# Tuning an antibody against a phage tail assembly protein

The target, a bacterial phage tail assembly protein: MKLQIVKKESVVWPVTVNVPADGGGTEQHKFFARFKRLSEEEFDSVSKGGQNLLLKKVVMEVGDTEKDMEVVSAADHKELLADTNYRVGLYNAYLRMDAGVEEKN

The starting antibody Fv, numbered sequentially along each chain: VH: EVQLQQSGAELARPGASVKLSCKASGYTFTGLSMQWVKQRPGQGLEWIGAIFLLIDTTRYIQNFKGKATLTADKSSSTAYMQLSSLASEDSAVYYCARSHRYGDSTGLAYWGQGTSVTVSS VL: DIVMTQSPASLSMAIGEKVTIRCITSTDIEIYLNWYQQKPGEPPKLLISEASTLQPGVPSRFSSSGYGTDFVFTIENMLSEDVADYYCLQDDTYPETFGGGTKLEIK

Modelled complex:
């Protein structure tokens, strides 16, 4: 039996953003992102530049649904990542996706 | 097919307000920006602003802060631009536009047909 | 705001000649520059995104290149159907900004 590793170039993945709410709780804002998949070497190299650099390279599209997603421009990236909750939510979603796919390999 | 259908021509007096609409069809109106562009007769293109529903923000170029107000209604897939305190320099064609629905690169690929606004002097 | 200096403002070319339009930006925008064509009475049409990526259906005689602050748009072998106004637009940073435009005519 020959095992062949097939890696999709991108994957649509759910994102959960936790936003502080009055009274000390959080609200969950949920959406989908298309993430560009990186090899382990690419991920390690880009991650040394920080979360913003990684997310700039890997967040390709976002949307409310898996079907209706929109391309993220450089300007849109800056808007998304200016909010710490969205930056952290996107980053955690990417790590969850990457760890899950790598474990199956 | 993605289409952006804009509201009909507006004739207004100085000091009035108008509200332009841009209805999206052929996809679910979602999260990222709908952008607006002005073009005066015989003049170039001028970026006005963008509404970014996913993170509930708007951005405007300085000349349109206080002049334009961008809103949207997800349930009707319609974006709106209100122009206030109209003056003769607001007489122009106004476009809505948005990026590719799915793609490798960015850019305003989808444009409405334009709405003409005429402010009588 | 990022200032976009587009030149020339107008250009008269014969059919078959090479058209060159330049866009200079006030700050480094990497590759985040797009080119649009607009014919009278029509909305703008996206020809090229991310400095050099041709959009589907755009003829290969159109091209563009650049990085940072200096961008060049080219039409090889101009045709009569290329008579239009052309604009660069940066989408690196909000607010987005257009160049002043280039009116292209047949000589």
């Amino acid at each position: 039996m020959k095992l062949q590793i097939v890696k999709k170039e991108s994957v649509v993945w759910p994102v959960t953003v936790n936003v502080p709410a009055d009274g000390g709780g959080t609200e969950q804002h949920k959406f989908f992102a298309r993430f560009k998949r990186l090899s382990e070497e690419e991920f390690d190299s880009v991650s040394k530049g920080g979360q913003n650099l990684l997310l700039k390279k890997v967040v390709m599209e976002v949307g409310d649904t898996e079907k209706d997603m929109e391309v993220v421009s450089a300007a849109d990236h800056k808007e998304l990542l200016a909010d710490t909750n969205y930056r952290v939510g996107l980053y955690n979603a990417y790590l969850r996706m990457d760890a899950g796919v790598e474990e199956k390999n | 097919e993605v289409q952006l259908q804009q509201s009909g021509a507006e004739l207004a007096r100085p000091g009035a307000s108008v509200k332009l609409s841009c209805k999206a069809s052929g996809y679910t109106f979602t999260g990222l920006s709908m952008q607006w562009v002005k073009q005066r007769p015989g003049q170039g293109l001028e970026w006005i602003g963008a509404i970014f529903l996913l993170i509930d923000t708007t951005r405007y170029i300085q000349n349109f802060k206080g002049k334009a107000t961008l809103t949207a209604d997800k349930s009707s897939s319609t974006a709106y631009m209100q122009l206030s305190s109209l003056a003769s320099e607001d007489s122009a064609v106004y476009y809505c536009a948005r990026s590719h629905r799915y793609g490798d690169s960015t850019g305003l690929a989808y444009w409405g047909q334009g709405t003409s606004v005429t402010v009588s002097s | 705001d990022i200032v976009m200096t587009q030149s020339p403002a107008s250009l008269s070319m014969a059919i078959g000649e090479k058209v060159t339009i330049r866009c200079i930006t006030s700050t480094d925008i990497e590759i985040y520059l797009n080119w649009y064509q607009q014919k009278p009475g029509e909305p703008p049409k996206l020809l090229i995104s991310e400095a050099s990526t041709l959009q589907p259906g755009v003829p290969s005689r159109f091209s563009s290149s650049g990085y940072g602050t200096d961008f060049v748009f080219t039409i090889e072998n101009m045709l009569s159907e290329d008579v239009a106004d052309y604009y660069c637009l940066q989408d690196d940073t909000y607010p987005e900004t257009f160049g002043g435009g280039t009116k292209l005519e047949i000589k």

All structures and changes in binding described here were predicted by computer, not measured.

## 1. Heavy-chain 32, light-chain 92

This mutant carried lysine in place of heavy-chain Leu32, which lay against the target's Val62 and Val72, and alanine in place of light-chain Asp92, which salt-bridged the target's Lys78. The model judged it far less likely to bind than the starting design, which remained the reference. No reliable pose emerged. A charge among valines is a plausible cause, though the lost salt bridge could have contributed.

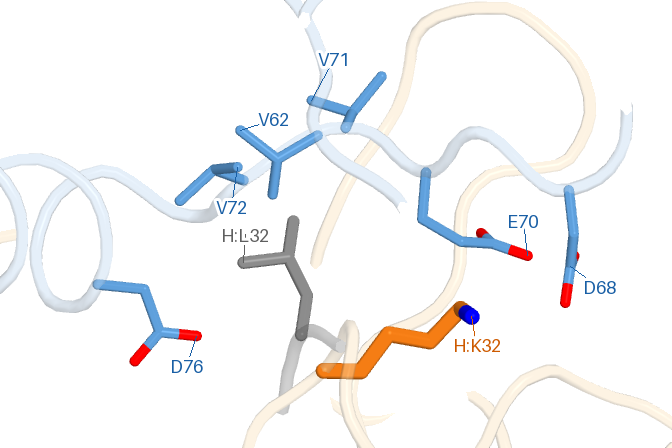
Lysine in place of heavy-chain Leu32 near target Val62 and Val72, with the old side chain gray, the new orange and the target blue. Throughout, dashed lines are the polar contacts of just the one model drawn; a bond that most other predictions lack is treated as absent in the text.

## 2. Heavy-chain 59, light-chain 32

Asparagine went in place of heavy-chain Arg59, a salt-bridge partner of target Glu79, and tryptophan in place of light-chain Tyr32, which rested on target Ala74. Predicted binding hardly moved. Asparagine hydrogen-bonded to Glu79 and tryptophan still covered Ala74, so each apparently took over the old job.

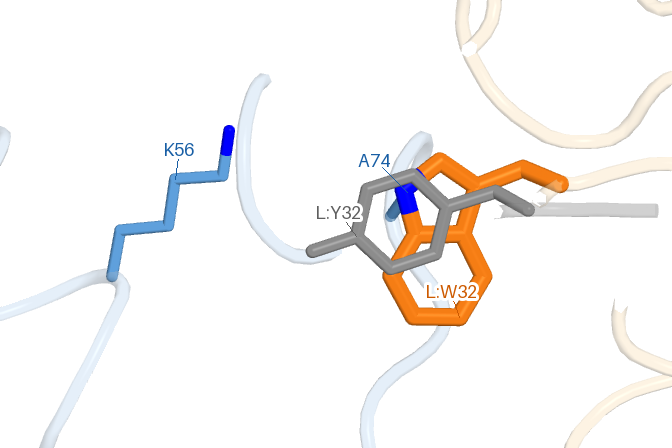
Tryptophan in place of light-chain Tyr32, with target Lys56 and Ala74.

## 3. Light-chain 30 and 32

The light chain received proline in place of Glu30, which paired with target Lys56, and phenylalanine in place of Tyr32, over target Ala74. Binding became far less likely, by the model, which could not place the antibody with confidence. Proline may have distorted the loop, though tyrosine's hydroxyl was lost too.

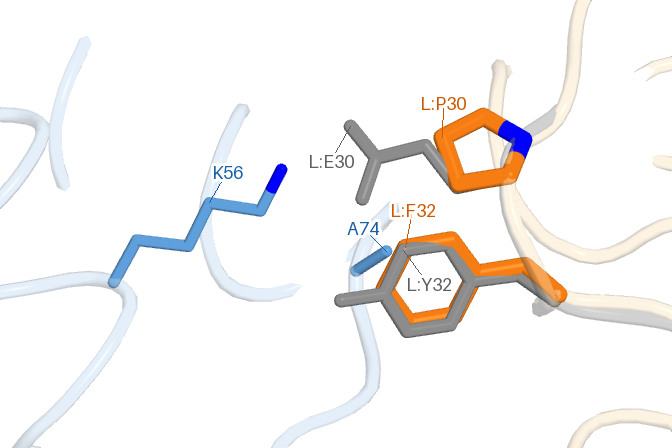
Proline and phenylalanine in place of light-chain Glu30 and Tyr32, overlaid on the earlier pose beside target Lys56 and Ala74.

## 4. Heavy-chain 104 and 105

In CDR-H3, glycine went in place of Asp104, which had no consistent target contact, and leucine in place of Ser105, which grazed target Val71. The model rated this mutant more likely to bind, and it became the reference. The new residues only brushed Val71, so their contacts explain little. Shedding a negative charge near an acidic surface may have helped.

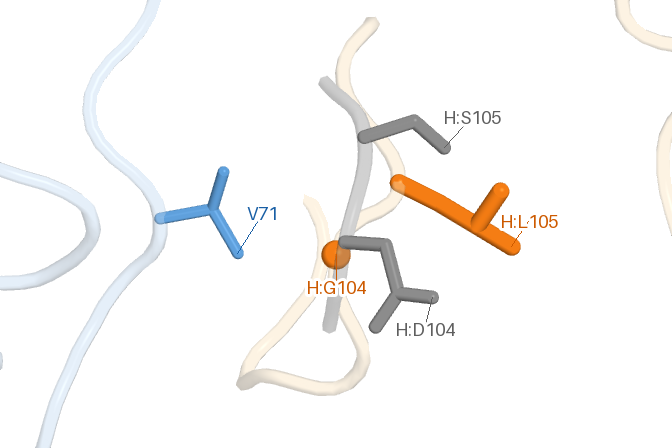
Glycine and leucine in place of heavy-chain Asp104 and Ser105, with target Val71.

## 5. Heavy-chain 59 and 103

The heavy chain took glutamate in place of Arg59, the partner of target Glu79, and histidine in place of Gly103, which skimmed target Glu61 and Val71. The predicted chance of binding fell steeply. Histidine found no lasting contact, while the new glutamate sat close to Glu79. Since neutral asparagine had been tolerated there, repulsion is the likely reason.

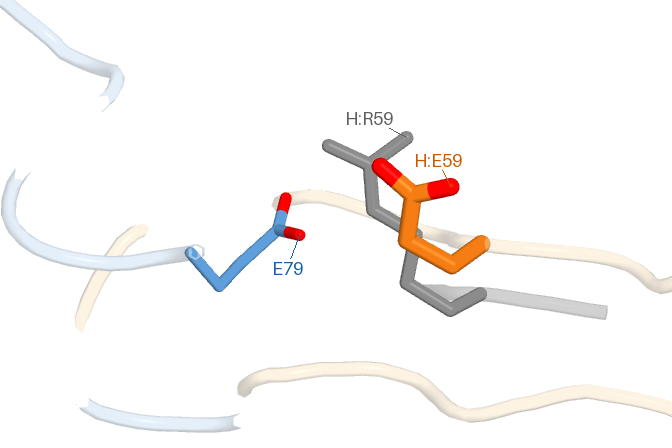
Glutamate in place of heavy-chain Arg59, with target Glu79.

## 6. Heavy-chain 32 and 104

Next came asparagine in place of heavy-chain Leu32, which touched target Val62, Val72 and Asp76, and alanine in place of heavy-chain Gly104, at the edge of target Val71. This mutant was less likely to bind, by the model. Alanine still grazed Val71, but asparagine left the valines and hydrogen-bonded to target Glu70. As with lysine, a polar group seemed a poor match for this greasy patch.

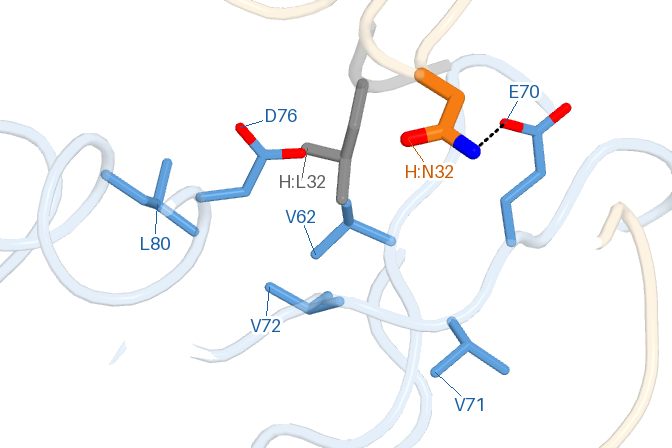
Asparagine in place of heavy-chain Leu32, with target Val62, Glu70 and Val72.

## 7. Heavy-chain 31, light-chain 92

Phenylalanine went in place of heavy-chain Gly31, which brushed target Glu70, and glutamate in place of light-chain Asp92, whose backbone hydrogen-bonded to target Ala75 and Lys78. The model found binding less likely. Phenylalanine gained no real contact. Glutamate kept the Lys78 salt bridge but lost the backbone bond to that lysine, suggesting that charge alone was not enough.

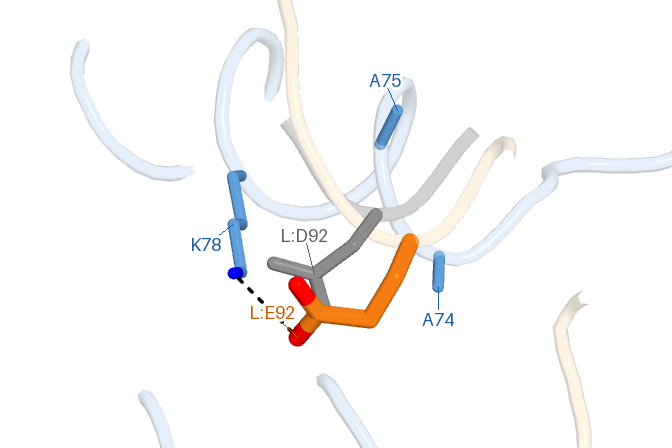
Glutamate in place of light-chain Asp92, with target Ala75 and Lys78.

## 8. Heavy-chain 52, light-chain 96

This mutant had isoleucine in place of heavy-chain Phe52, which leaned on target Glu79, and leucine in place of light-chain Glu96, which had no regular target contact. It came out more likely to bind in the model and became the reference. Isoleucine stayed against Glu79, and leucine grazed target Ala75. Heavy-chain Ser33 gained a hydrogen bond to target Asp76, and heavy-chain Leu54 settled against target Tyr86. A better fit or the loss of another acid could be responsible.

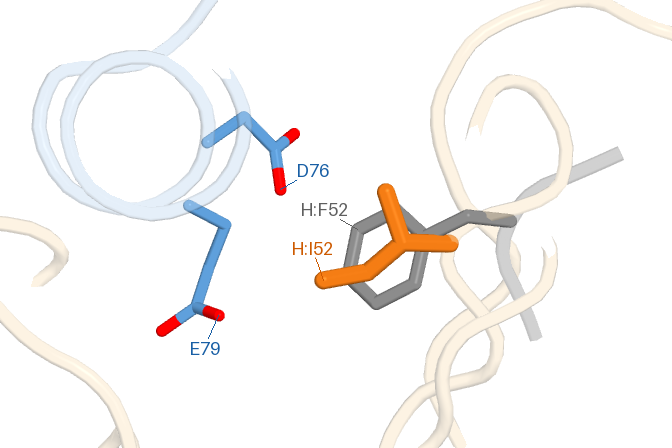
Isoleucine in place of heavy-chain Phe52, with target Asp76 and Glu79.

## 9. Light-chain 92 and 93

CDR-L3 received serine in place of Asp92 and glutamate in place of Thr93, both of which bonded to target Lys78. The mutant was about as likely to bind, by the model, so the reference stood. Serine preserved the backbone bonds to target Ala75 and Lys78, while glutamate took over the salt bridge, perhaps compensating for the missing aspartate.

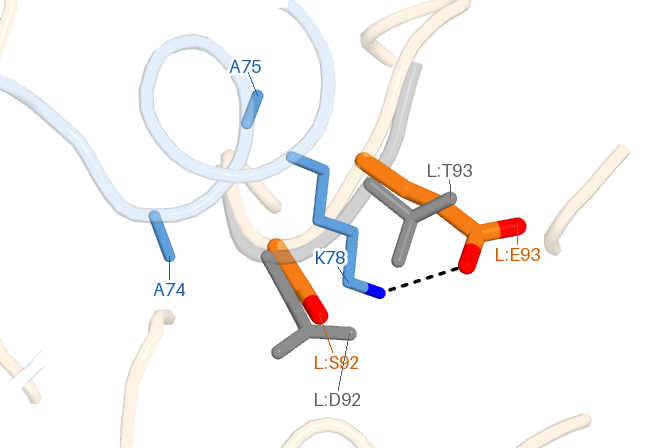
Serine and glutamate in place of light-chain Asp92 and Thr93, with target Ala75 and Lys78.

## 10. Heavy-chain 98 and 101

Lysine went in place of heavy-chain Arg98 and glutamate in place of heavy-chain Arg101, arginines that salt-bridged target Glu70 and Asp68, respectively. The model saw little difference. Lysine held on to Glu70, whereas glutamate gave up Asp68 and touched the target only lightly. That salt bridge appeared dispensable.

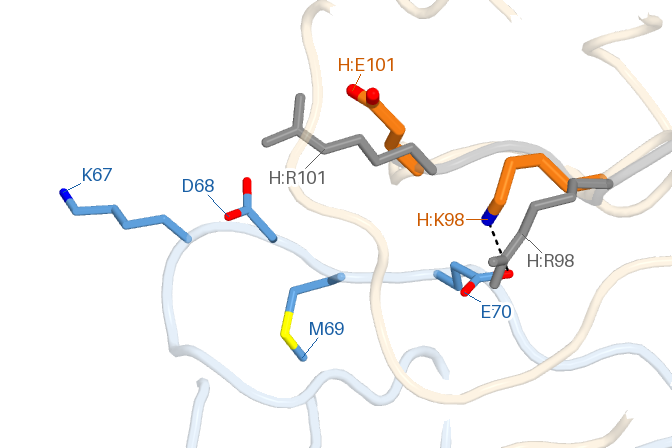
Lysine and glutamate in place of heavy-chain Arg98 and Arg101, with target Asp68 and Glu70.

## 11. Heavy-chain 27, light-chain 30

The substitutions were arginine in place of heavy-chain Tyr27, which grazed target Asp68, and glutamine in place of light-chain Glu30, the partner of target Lys56. Binding was predicted to be about equally likely. A salt bridge formed with Asp68 as the one with Lys56 vanished. The changes may have cancelled, or neither mattered much.

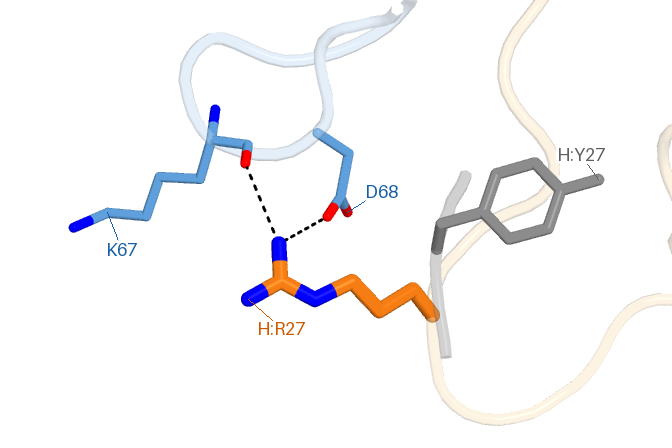
Arginine in place of heavy-chain Tyr27, with target Lys67 and Asp68.

## 12. Heavy-chain 103, light-chain 94

Leucine went in place of heavy-chain Gly103, which skimmed target Glu61, and aspartate in place of light-chain Tyr94, which covered target Ala75, Asp76 and Glu79 and hydrogen-bonded to Asp76. By the model, this mutant was far less likely to bind. Leucine made no stable contact, and aspartate lost the ring's contacts while placing a negative charge near Glu79. Lost packing and repulsion probably combined, although bulk at 103 cannot be excluded.

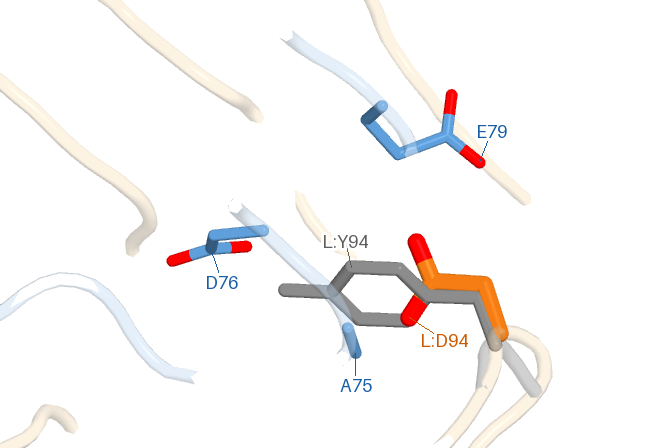
Aspartate in place of light-chain Tyr94, with target Ala75, Asp76 and Glu79.

## 13. Heavy-chain 99 and 104

The heavy chain took asparagine in place of Ser99, which lay against target Glu70, and alanine in place of Gly104, which brushed target Glu61 and Val71. The prediction stayed level. Asparagine added a hydrogen bond to target Asp76, to no evident benefit. Alanine's apparent harmlessness here points to position 32 as the trouble in mutant 6.

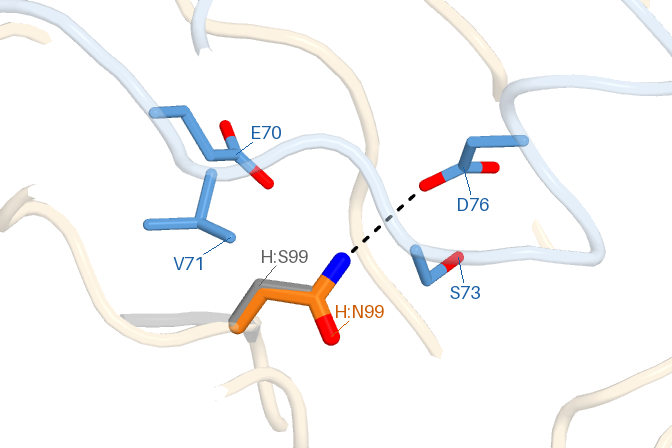
Asparagine in place of heavy-chain Ser99, with target Glu70 and Asp76.

## 14. Heavy-chain 27 and 28

CDR-H1 received histidine in place of Tyr27, which grazed target Asp68, and tyrosine in place of Thr28, which touched target Asp64 and hydrogen-bonded to Asp68. Binding was neither clearly more nor less likely in the model. Histidine lost contact, and tyrosine merely rested on Asp68, again suggesting that polar bonds to this residue mattered little.

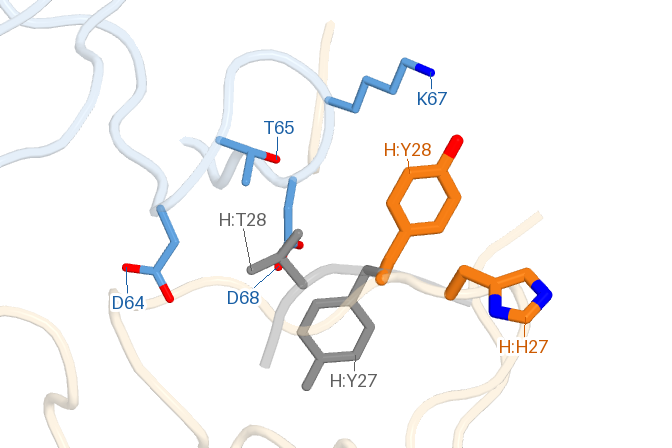
Histidine and tyrosine in place of heavy-chain Tyr27 and Thr28, with target Asp64 and Asp68.

## 15. Heavy-chain 100 and 103

Tyrosine went in place of heavy-chain His100, which lay on target Val71 and bonded with it backbone to backbone, and proline in place of heavy-chain Gly103, near target Glu61. The modelled chance of binding held steady. Tyrosine only brushed Val71 and proline made no lasting contact, so the grip on Val71 seemed inessential.

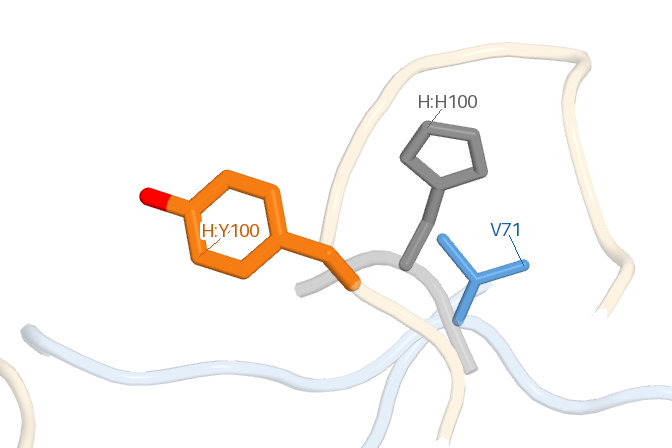
Tyrosine in place of heavy-chain His100, with target Val71.

## 16. Heavy-chain 33 and 55

This mutant carried methionine in place of heavy-chain Ser33, which hydrogen-bonded to target Asp76, and leucine in place of heavy-chain Ile55, nestled against target Glu79, Leu80 and Tyr86. The model rated it about even with the reference. Leucine kept those contacts, as befits a similar hydrophobic side chain. Methionine lay against Asp76, perhaps offsetting heavy-chain Leu32's lost contact with that residue and target Val72.

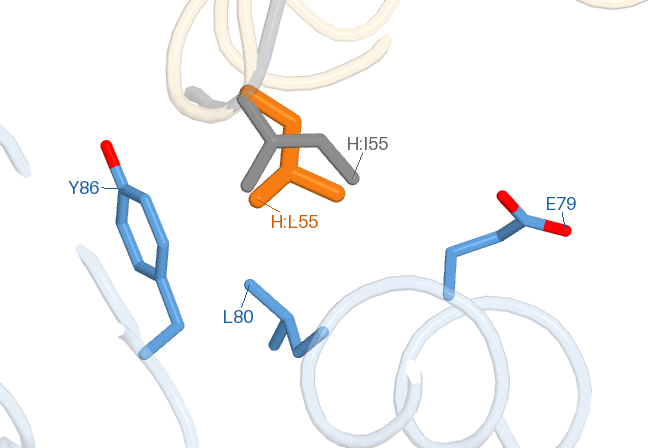
Leucine in place of heavy-chain Ile55, with target Glu79, Leu80 and Tyr86.

## 17. Light-chain 32 and 92

The light chain took leucine in place of Tyr32, which covered target Lys56 and Ala74, and tyrosine in place of Asp92, which held target Ala75 and Lys78. Binding grew less likely, by the model. Leucine kept only Ala74. Tyrosine lost the salt bridge and the backbone bond to Ala75, and light-chain Thr93 released Lys78. Like glutamate, it may have been too large to preserve the loop's geometry.

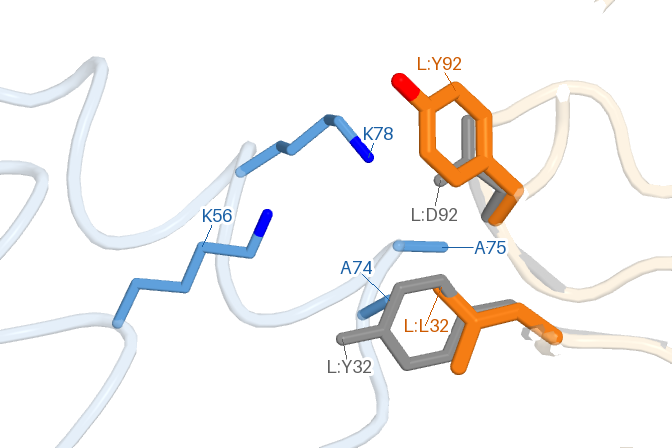
Leucine and tyrosine in place of light-chain Tyr32 and Asp92, with target Lys56, Ala74, Ala75 and Lys78.

## 18. Heavy-chain 105, light-chain 93

Threonine went in place of heavy-chain Leu105, which grazed target Val71, and aspartate in place of light-chain Thr93, which hydrogen-bonded to target Lys78. Predicted binding was essentially unchanged. Both new residues touched the target only lightly, suggesting that neither position carried much load.

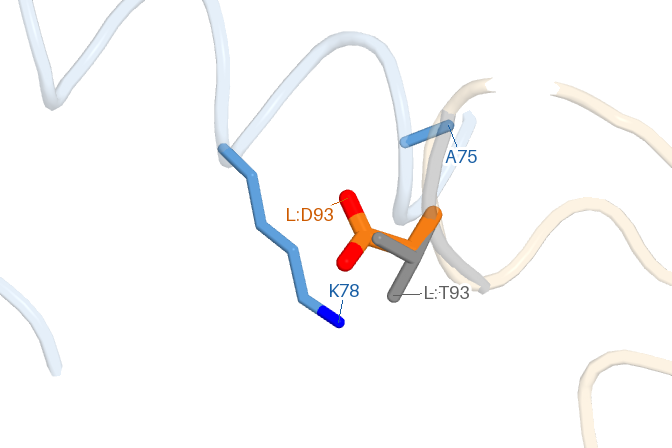
Aspartate in place of light-chain Thr93, with target Ala75 and Lys78.

## What the predictions favor

The best design was mutant 8, with heavy-chain Ile52, Gly104 and Leu105 and light-chain Leu96. The model considered it far more likely to bind than the starting antibody.

Its sequence: VH: EVQLQQSGAELARPGASVKLSCKASGYTFTGLSMQWVKQRPGQGLEWIGAIILLIDTTRYIQNFKGKATLTADKSSSTAYMQLSSLASEDSAVYYCARSHRYGGLTGLAYWGQGTSVTVSS VL: DIVMTQSPASLSMAIGEKVTIRCITSTDIEIYLNWYQQKPGEPPKLLISEASTLQPGVPSRFSSSGYGTDFVFTIENMLSEDVADYYCLQDDTYPLTFGGGTKLEIK

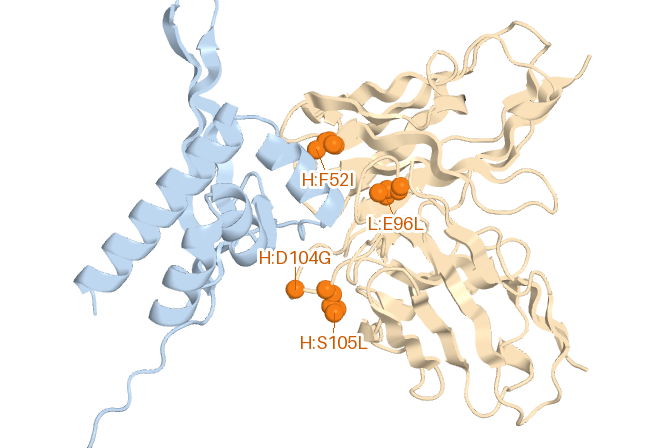
The final complex, with the target pale blue, the antibody pale orange and the substituted side chains as orange spheres.

Because substitutions came in pairs, individual credit remains an inference. In the heavy chain, the predictions favor leucine at 32 against target Val62, and hydrophobic residues at 54 and 55 against target Leu80 and Tyr86. Position 59 suits a hydrogen-bond donor facing target Glu79, and 98 a positive charge for target Glu70.

In the light chain, they favor tyrosine or tryptophan at 32 over target Ala74, and tyrosine at 94 across target Ala75, Asp76 and Glu79. Position 92 suits a short polar residue that preserves the backbone bonds to target Ala75 and Lys78, with an acid at 92 or 93 to meet that lysine.

They disfavor acids facing target Glu79, polar residues at heavy-chain 32, and possibly proline at light-chain 30 or bulk at heavy-chain 103. Both predicted gains included removing an acid that had no stable partner, so spare negative charge looks worth avoiding on this acidic surface.